Side-chain replacements in an antibody against a wheat pectinesterase inhibitor domain

A lone phenylalanine stands among many charged side chains at a helical site on the target, a pectinesterase inhibitor domain-containing protein from Triticum. The binder is an antibody Fv made of VH and VL chains. Every structure and every effect on binding described here is predicted by computation rather than measured.

Target sequence: MAEDLPRLSPQSALKMDQRKTAATTHFLASEGAAEADTWGLAKTAVLIGINLADDAIFDLTHGKILPEPKDKKAEAAMDACVKAYDKVGLAFAEASDELRARRYPAAKEEMASVAPLLQRCDGGLVKVGLPSPLPRYSADCLQTTIIGIAITNLVK

Starting design: VH: EVQLLESGGGLVRPGGSLRLSCAASEFSVETSIMVWVRQAPGKGLEWVSAIRRAGSITYYADSVKSRFTISRDNSKNTLYLQMNSLRAEDTAVYYCARRLSKDVFSGFLWGRGTLVTVSS VL: QSVLTQPPSVSAAPGQKVAVSCSGSSSNIRSSYFSWYQQLPGTAPKLLIYDSNKRASGIPDRFSGSKSGTSATLGITGLQTGDEADYYCGTYDLSKGFLVFGGGTRLTVL

Computed backbone of the complex, before any changes:
């Protein structure tokens, strides 16, 4: 049996762990979140996930948040992370499309596929001696899936 | 069936402006990676601009930077390219394209194109 | 800087096979995936191959793609006169956020 989240209002589910991630802060600050219906909040969560993934790719490729790779193995691991975050963005995009089609189990399945992608990126960097390039982004993407799945479970 | 339909091309004088539209069907522009690509007469394909899925990040070729703006209207499911300060070398067929979804990193599907002619 | 190099032309007889090469420079390729497009005269580009070796919907299996390092190859077997077109390779550079195209290869079927 899958663990059930507590039966919370959508707004209460969003505040469950507001001390821990920028994703929770971004979601609570998003325009109209307090006034959206449950479906609209689920949609907002997946759009936040898309933005987080895009920001991670941009920071990986344009910011100075990681050292220059020292060899081809490190370069390959960093490239794999860029590809992993592209797939994270796709998972949230597919979840948005599934929400639009009212296929809620499929939307949750797409969001649930995010965690393994984050683990592949972080694990691959550890294997080549690099720190996780985006600890904020990994945690925020994971929290966004938890919030998005919880809200989707509340949609009729 | 065509999923992307460009419009708004035409004849314009140097220094003028045009806005191209790309109407999408069968998929959502809000959650898609989309690009503009142009092809001058008798020449190859030249990437012009890209917009990421959520629209917060946009990219431009150096040749059009500061003159062109990519945008979208999610309520109309339409991508735009605002082209200002047009030059003769901007004369081309302009295509919109979207990246395939699911397990795809490199493949794009194209519209039919719209001709922009910049001439005195 | 991001340059994909293709031969300007290739030719072969009907029924033969041909390969079209696409070479990236080592300074610009972070993507390991290539795409191929066919452009018949007067038409929009049509996707043939994505992610280096996967055929787009409706593309016959006589079209194939492969890659080695920063280079890609489009293979066409059983050439037909209708295959006469311009062929472009491309890659979406996730790290730079832009598409890169080769210069195109004109295939002539003699």
């Amino acid at each position: 049996m899958a663990e059930d989240l507590p039966r919370l209002s959508p707004q209460s589910a969003l505040k469950m762990d507001q001390r821990k991630t920028a994703a929770t802060t971004h979601f609570l600050a998003s325009e109209g979140a307090a006034e959206a219906d449950t479906w609209g909040l689920a949609k907002t969560a997946v759009l936040i996930g898309i933005n987080l993934a895009d920001d991670a790719i941009f920071d990986l490729t344009h910011g100075k948040i990681l050292p220059e790779p020292k060899d081809k193995k490190a370069e390959a691991a960093m490239d794999a992370c860029v590809k992993a975050y592209d797939k994270v963005g796709l998972a949230f995009a597919e979840a948005s499309d599934e929400l639009r089609a009212r296929r809620y189990p499929a939307a949750k399945e797409e969001m649930a596929s995010v965690a393994p992608l984050l683990q592949r990126c972080d694990g691959g960097l550890v294997k080549v001696g690099l720190p996780s390039p985006l600890p904020r982004y990994s945690a925020d993407c994971l929290q966004t899936t938890i919030i998005g799945i919880a809200i989707t479970n509340l949609v009729k | 069936e065509v999923q992307l339909l460009e419009s708004g091309g035409g004849l314009v004088r140097p220094g003028g402006s045009l806005r191209l539209s790309c109407a999408a069907s069968e998929f959502s522009v809000e959650t898609s990676i989309m690009v503009w690509v142009r092809q001058a007469p008798g020449k190859g394909l030249e990437w012009v601009s890209a917009i990421r899925r959520a629209g917060s990040i946009t990219y431009y070729a150096d040749s059009v930077k500061s003159r062109f703006t990519i945008s979208r209207d999610n309520s109309k499911n339409t991508l735009y390219l605002q082209m200002n300060s047009l030059r003769a070398e901007d004369t081309a067929v302009y295509y919109c394209a979207r990246r395939l979804s699911k397990d795809v990193f490199s493949g794009f599907l194209w519209g039919r194109g719209t001709l922009v002619t910049v001439s005195s | 800087q991001s340059v994909l190099t293709q031969p300007p032309s290739v030719s072969a007889a009907p029924g033969q096979k041909v390969a079209v090469s696409c070479s990236g420079s080592s300074s610009n390729i972070r993507s390991s995936y290539f795409s191929w497009y066919q452009q018949l005269p007067g038409t929009a580009p049509k996707l043939l191959i994505y992610d280096s070796n996967k055929r787009a919907s409706g593309i016959p299996d006589r079209f194939s793609g492969s890659k080695s390092g920063t280079s890609a190859t489009l293979g066409i077997t059983g050439l037909q006169t209708g295959d006469e077109a311009d062929y472009y390779c491309g890659t979406y550079d996730l790290s730079k956020g832009f598409l890169v195209f080769g210069g195109g290869t004109r295939l002539t079927v003699l």

Numbering is sequential along each chain and follows no antibody convention. In the starting model, VH Arg53 and VH Arg99 form salt bridges with target Asp86, CDR-H2 lies against target Asp54 and Phe58, and CDR-L1 meets target Asp79 and Lys83. Each round is compared with the parent, the best design up to that point.

(1) With VH Ala54→Gly and VL Ser31→Asn, predicted binding is stronger. In CDR-H2, the alanine rests against target Ile50 and Asn51, whereas the glycine makes a backbone hydrogen bond to target Asp54 as VH Arg53 loses its own. Glycine's flexibility may let the loop settle more comfortably. In CDR-L1, the asparagine lies against target Lys83, which the serine only grazes, and nearby VL Arg30 gains contact with target Glu75. Either replacement could account for the gain, and both are carried forward.

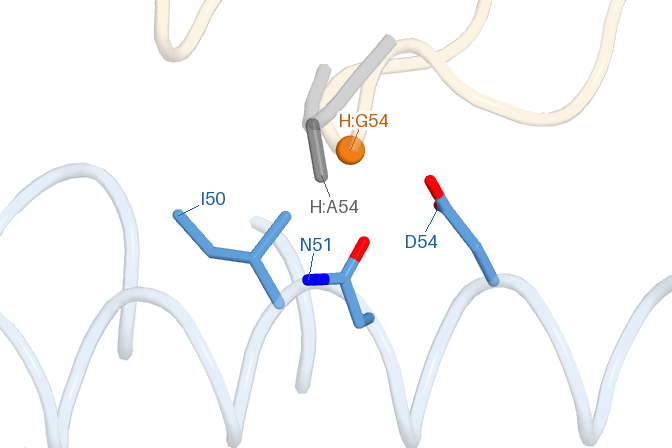
VH Ala54→Gly, with the old side chain in gray, the new in orange, and target Ile50, Asn51 and Asp54 in blue. The close-ups each come from a single predicted structure, whose polar contacts are dashed; the discussion ignores those that don't recur across predictions.

(2) The pair VH Thr31→Arg and VH Arg99→His is computed to be highly unfavorable. In the parent, the CDR-H1 threonine sits against target Ala93 and the CDR-H3 arginine pairs with target Asp86. The variant cannot be placed reliably, so its contacts are unknown. A shorter, mostly neutral histidine would probably lose the salt bridge, and arginine may be too large for the threonine's place. Neither replacement is kept.

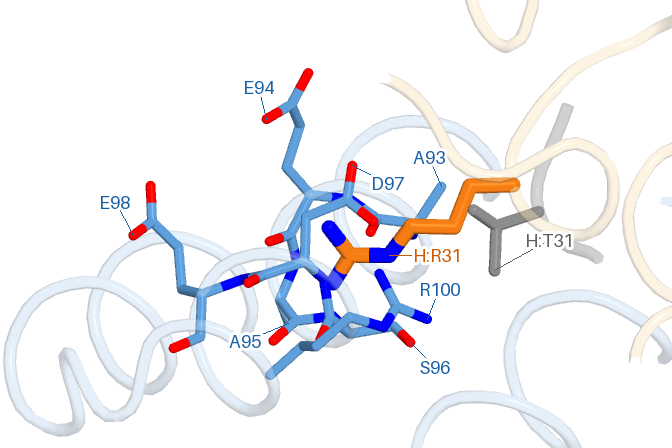
VH Thr31→Arg, with the variant laid onto the parent's pose, near target Ala93, Asp97 and Arg100.

(3) Predicted binding is much weaker after VH Ser28→Thr and VH Tyr59→Trp. The CDR-H1 serine only skims target Asp97 and Arg100, and the CDR-H2 tyrosine is at the edge of contact with target Phe58. These marginal contacts do not explain so large a loss, and the variant's position on the target is uncertain. The bulkier tryptophan might crowd its loop, but that is conjecture. The parent stands.

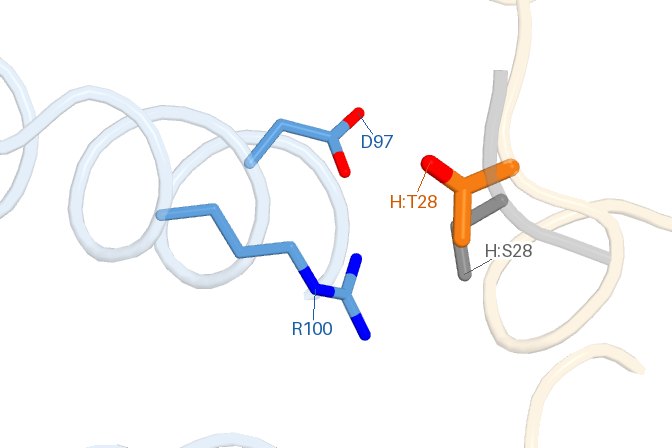
VH Ser28→Thr beside target Asp97 and Arg100.

(4) Together, VH Arg52→Leu and VH Ile57→Arg, both in CDR-H2, are predicted to be helpful. The leucine lies against target Asp54, as its predecessor does. The new arginine preserves the isoleucine's contacts with target Asp54 and Phe58 and adds a salt bridge to target Asp55. Its long aliphatic stem and charged tip plausibly suit an aromatic ring bordered by acids, although its contribution is not isolated. Both replacements enter the parent.

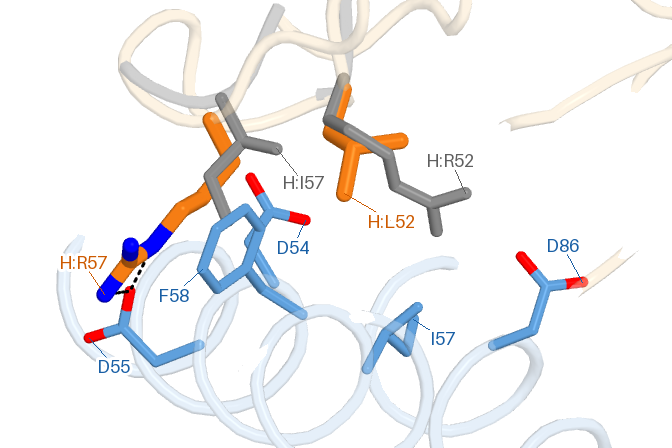
VH Arg52→Leu and VH Ile57→Arg with target Asp54, Asp55 and Phe58.

(5) VH Leu52→Ile with VH Gly54→Ser leaves predicted binding about the same. Isoleucine takes over the leucine's contact with target Asp54. Serine retains the backbone hydrogen bond to that aspartate, bonds to it through the side chain as well, and touches target Asn51. Elsewhere, VH Ser101 gains a hydrogen bond to target Glu94, while VH Arg57 loses contact with target Asp54. The new polar interactions may only repay the cost of displacing water, and the parent is retained.

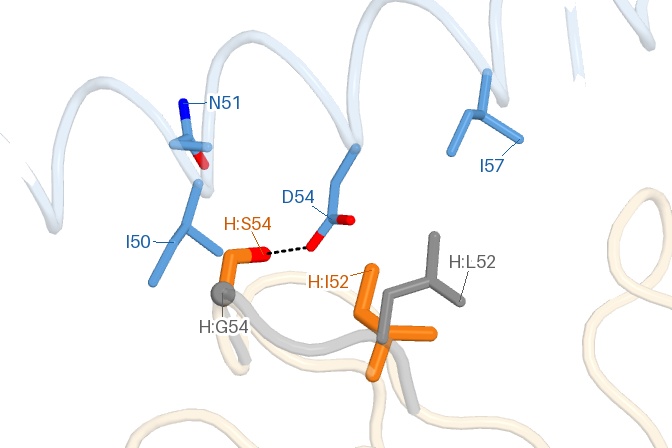
VH Leu52→Ile and VH Gly54→Ser with target Ile50, Asn51, Asp54 and Ile57.

(6) The combination of VH Leu52→Arg and VL Gly97→Gln is predicted to be harmless, but brings no gain. The restored arginine keeps the leucine's contact and forms salt bridges with target Asp54 and Asp86. In CDR-L3, the glycine brushes target His62, and the glutamine meets target Ile57 just as lightly. Extra salt bridges need not improve a design, perhaps because these acids already have binder partners. The parent is unchanged.

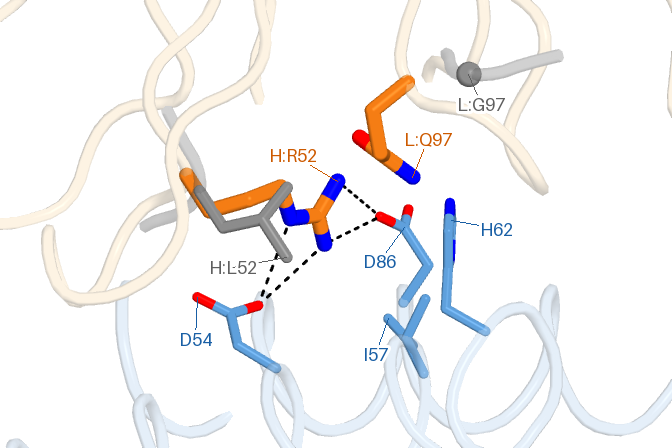
VH Leu52→Arg and VL Gly97→Gln with target Asp54, Ile57, His62 and Asp86.

(7) VL Tyr33→Glu and VL Leu99→Gln are jointly computed to be favorable. The CDR-L1 tyrosine lies against target Lys83, but the glutamate holds no lasting contact with the target, and neither does the old or new residue at VL position 99 in CDR-L3. VL Leu94 does regain a contact with target Lys83 lost in round 4. An acid near that lysine may offer some electrostatic attraction, but the contacts do not clearly explain the gain. This variant becomes the parent.

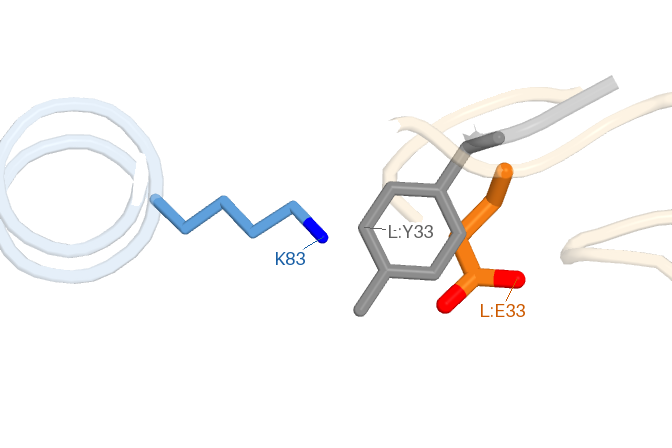
VL Tyr33→Glu shown with target Lys83.

(8) After VH Thr31→Ala and VH Leu52→Asp, predicted binding is essentially unchanged. Alanine meets target Ala93 as threonine does, suggesting that a small side chain suffices there. The aspartate keeps the leucine's contact with target Asp54 but brings like charges together. A new salt bridge between VL Glu33 and target Lys83 may offset the repulsion, or VH position 52 may simply be permissive. Neither replacement is adopted.

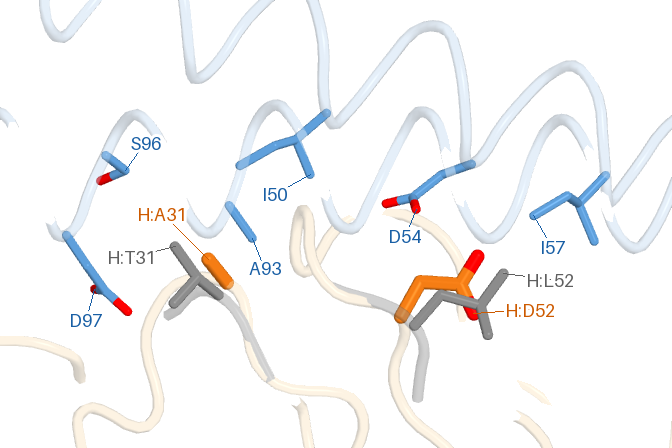
VH Thr31→Ala and VH Leu52→Asp with target residues including Asp54 and Ala93.

(9) Combining VH Arg53→Leu with VL Arg30→Lys is predicted to be very harmful. In the parent, VH Arg53 forms a salt bridge with target Asp86, hydrogen-bonds to that residue's backbone, and makes a backbone hydrogen bond to target Asp54. Leucine preserves only its packing against target Gly89 and Leu90. VL Arg30 bridges to target Glu75 and Asp79, whereas lysine, despite its equal charge, finds no stable partner. Arginine's broad guanidinium group may matter at either position, and the parent keeps both.

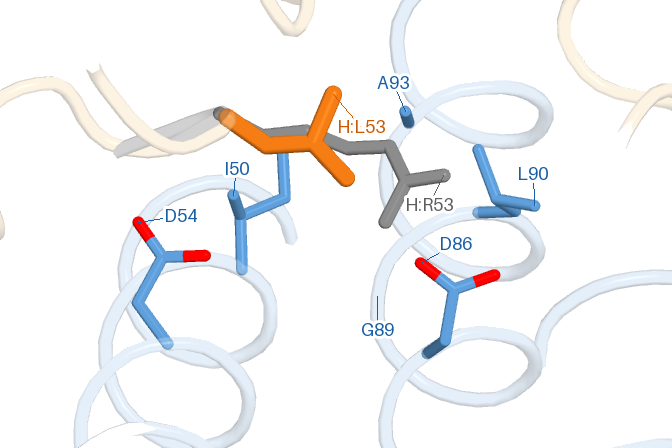
VH Arg53→Leu with target Asp54, Asp86, Gly89 and Leu90.

(10) VL Ser26→Thr and VL Gly97→Arg make predicted binding far weaker. The CDR-L1 serine just reaches target Lys72, and the threonine has no persistent contact. In CDR-L3, the glycine's faint contact with target Thr61 gives way to arginine lying against target Ile57. VL Leu94 leaves target Lys83, but it also does so in rounds 4 and 8 without a net penalty. The contacts thus offer little explanation, and the variant is set aside.

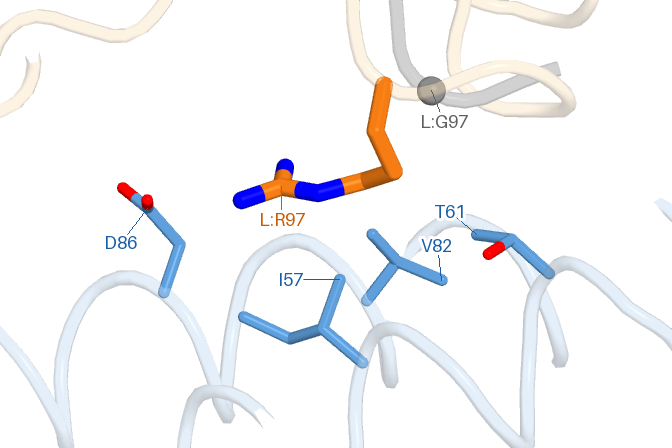
VL Gly97→Arg with target Ile57, Thr61, Val82 and Asp86.

(11) In CDR-H3, VH Ser101→Leu with VH Asp103→Gly is computed to be strongly unfavorable. Both original residues graze target Leu90, and the serine also grazes target Glu94. The leucine remains marginal and the glycine makes no sustained contact. Further along the loop, VH Val104 and VH Phe105 gain contacts with target Lys83 and Val82, respectively. This hints at an altered loop shape, which may matter more than the light contacts lost. The parent stays.

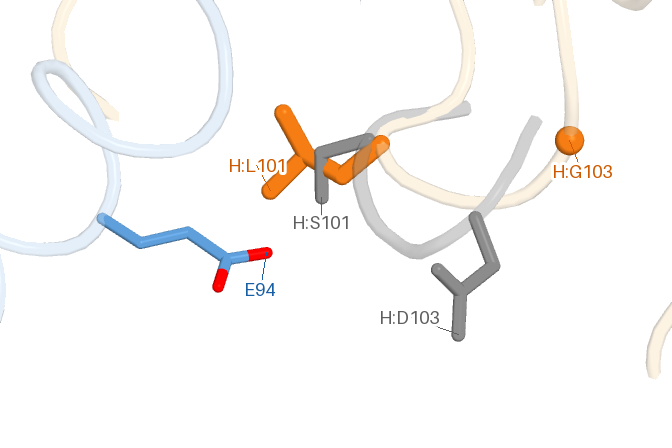
VH Ser101→Leu and VH Asp103→Gly shown with target Glu94.

(12) With VH Gly54→Ala and VH Arg57→Ser, predicted binding is much weaker. Alanine loses the glycine's backbone hydrogen bond to target Asp54 and only skirts the surface. Serine gives up the arginine's packing against target Asp54, Asp55 and Phe58, along with the salt bridge to Asp55, probably because it is too short. VH Arg53 gains a salt bridge to target Asp54 but leaves target Leu90. CDR-H2 appears to lose much of its hold, and neither replacement is kept.

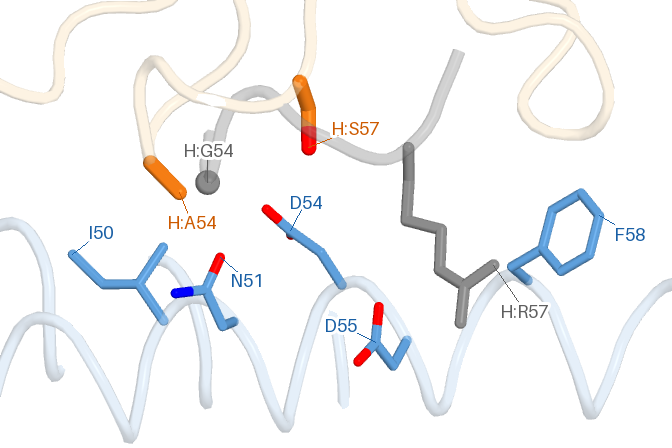
VH Gly54→Ala and VH Arg57→Ser with target Ile50, Asn51, Asp54, Asp55 and Phe58.

(13) The pair VH Leu52→Phe and VH Arg57→Ile is computed to be roughly neutral. Phenylalanine keeps the contact with target Asp54 and extends to target Ile57. The binder's isoleucine loses the salt bridge to target Asp55 but, unlike serine in round 12, still covers target Asp54 and Phe58. Packing may therefore matter more than charge at VH position 57, or the phenylalanine may compensate for the lost bridge. The parent is retained.

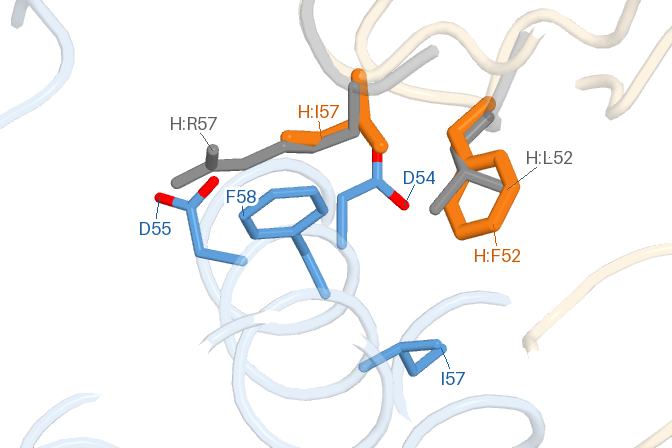
VH Leu52→Phe and VH Arg57→Ile with target Asp54, Asp55, Ile57 and Phe58.

(14) VH Leu52→Ile together with VL Arg30→Thr is predicted to be severely harmful. Isoleucine still meets target Asp54, but threonine loses the salt bridges to target Glu75 and Asp79 and scarcely reaches the latter. CDR-H2 contacts also shift, with VH Gly54 losing its hydrogen bond. Because the same isoleucine is tolerated in round 5, the loss of VL Arg30 is the likelier cause, though the backgrounds differ. The variant is dropped.

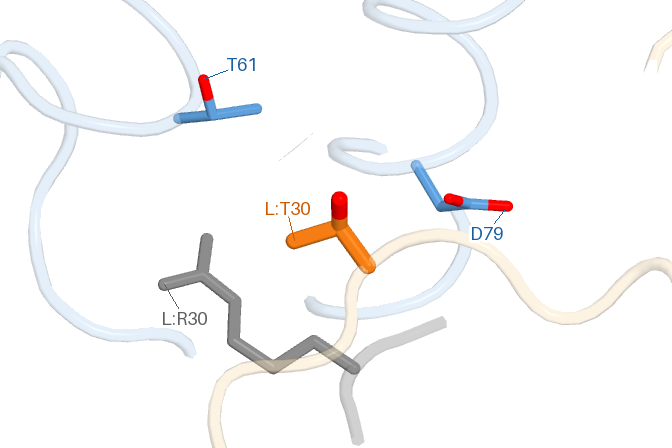
VL Arg30→Thr, with the parent laid onto the variant's pose, shown with target Thr61 and Asp79.

(15) Predicted binding is far weaker with VH Arg53→Asn and VL Arg30→Ser. Asparagine remains near target Asp54, Asp86, Gly89 and Leu90 but makes none of the arginine's firm interactions, and serine no longer engages target Glu75 or Asp79. New contacts from VH Lys102 to target Leu90 and Glu94 do not make up the difference. Short polar residues seem to lack the necessary reach and charge, although the two effects cannot be separated. The parent stands.

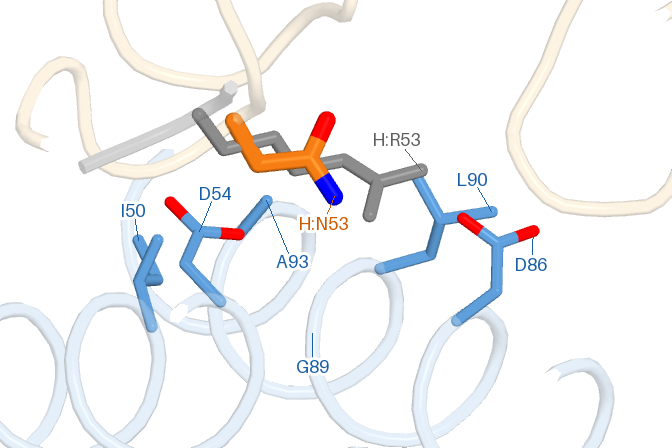
VH Arg53→Asn with target Asp54, Asp86, Gly89 and Leu90.

The best design is that of round 7, whose predicted binding is far stronger than the starting design's and whose interface is modelled with confidence. It carries VH Arg52→Leu, Ala54→Gly and Ile57→Arg, with VL Ser31→Asn, Tyr33→Glu and Leu99→Gln.

Final design: VH: EVQLLESGGGLVRPGGSLRLSCAASEFSVETSIMVWVRQAPGKGLEWVSAILRGGSRTYYADSVKSRFTISRDNSKNTLYLQMNSLRAEDTAVYYCARRLSKDVFSGFLWGRGTLVTVSS VL: QSVLTQPPSVSAAPGQKVAVSCSGSSSNIRNSEFSWYQQLPGTAPKLLIYDSNKRASGIPDRFSGSKSGTSATLGITGLQTGDEADYYCGTYDLSKGFQVFGGGTRLTVL

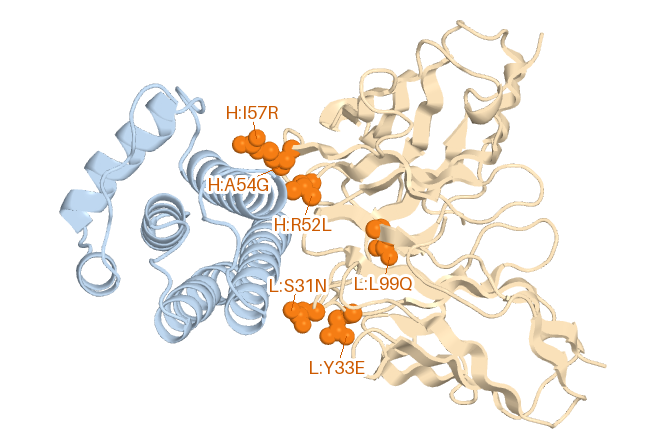
The final complex, with the target in pale blue, the binder in pale orange, and side chains that differ from the start as orange spheres.

The predictions favor a binder that meets this target's acidic residues with well-placed arginines. VL Arg30, facing target Glu75 and Asp79, has the best support, since every variant lacking it fares much worse, even with lysine. VH Arg53 and VH Arg99 both engage target Asp86 and appear worth keeping, although neither is replaced alone. Around these arginines, VH Phe105, VL Asn31 and VL Leu94 gather at target Lys83, and VH Tyr59 meets target Phe58 and Thr61.

VH position 57 appears to need a side chain large enough to cover target Phe58, with arginine also reaching target Asp55. At VH position 54 the models favor glycine or serine, which can hydrogen-bond to target Asp54, and at VH position 31 a small residue against target Ala93. VH position 52 accepts aliphatic, aromatic and charged residues alike. With the caution that all replacements come in pairs, the predictions argue against trading the interface arginines for short polar residues, and against assuming that lightly contacting loop positions are free to change or that an added salt bridge is always a gain.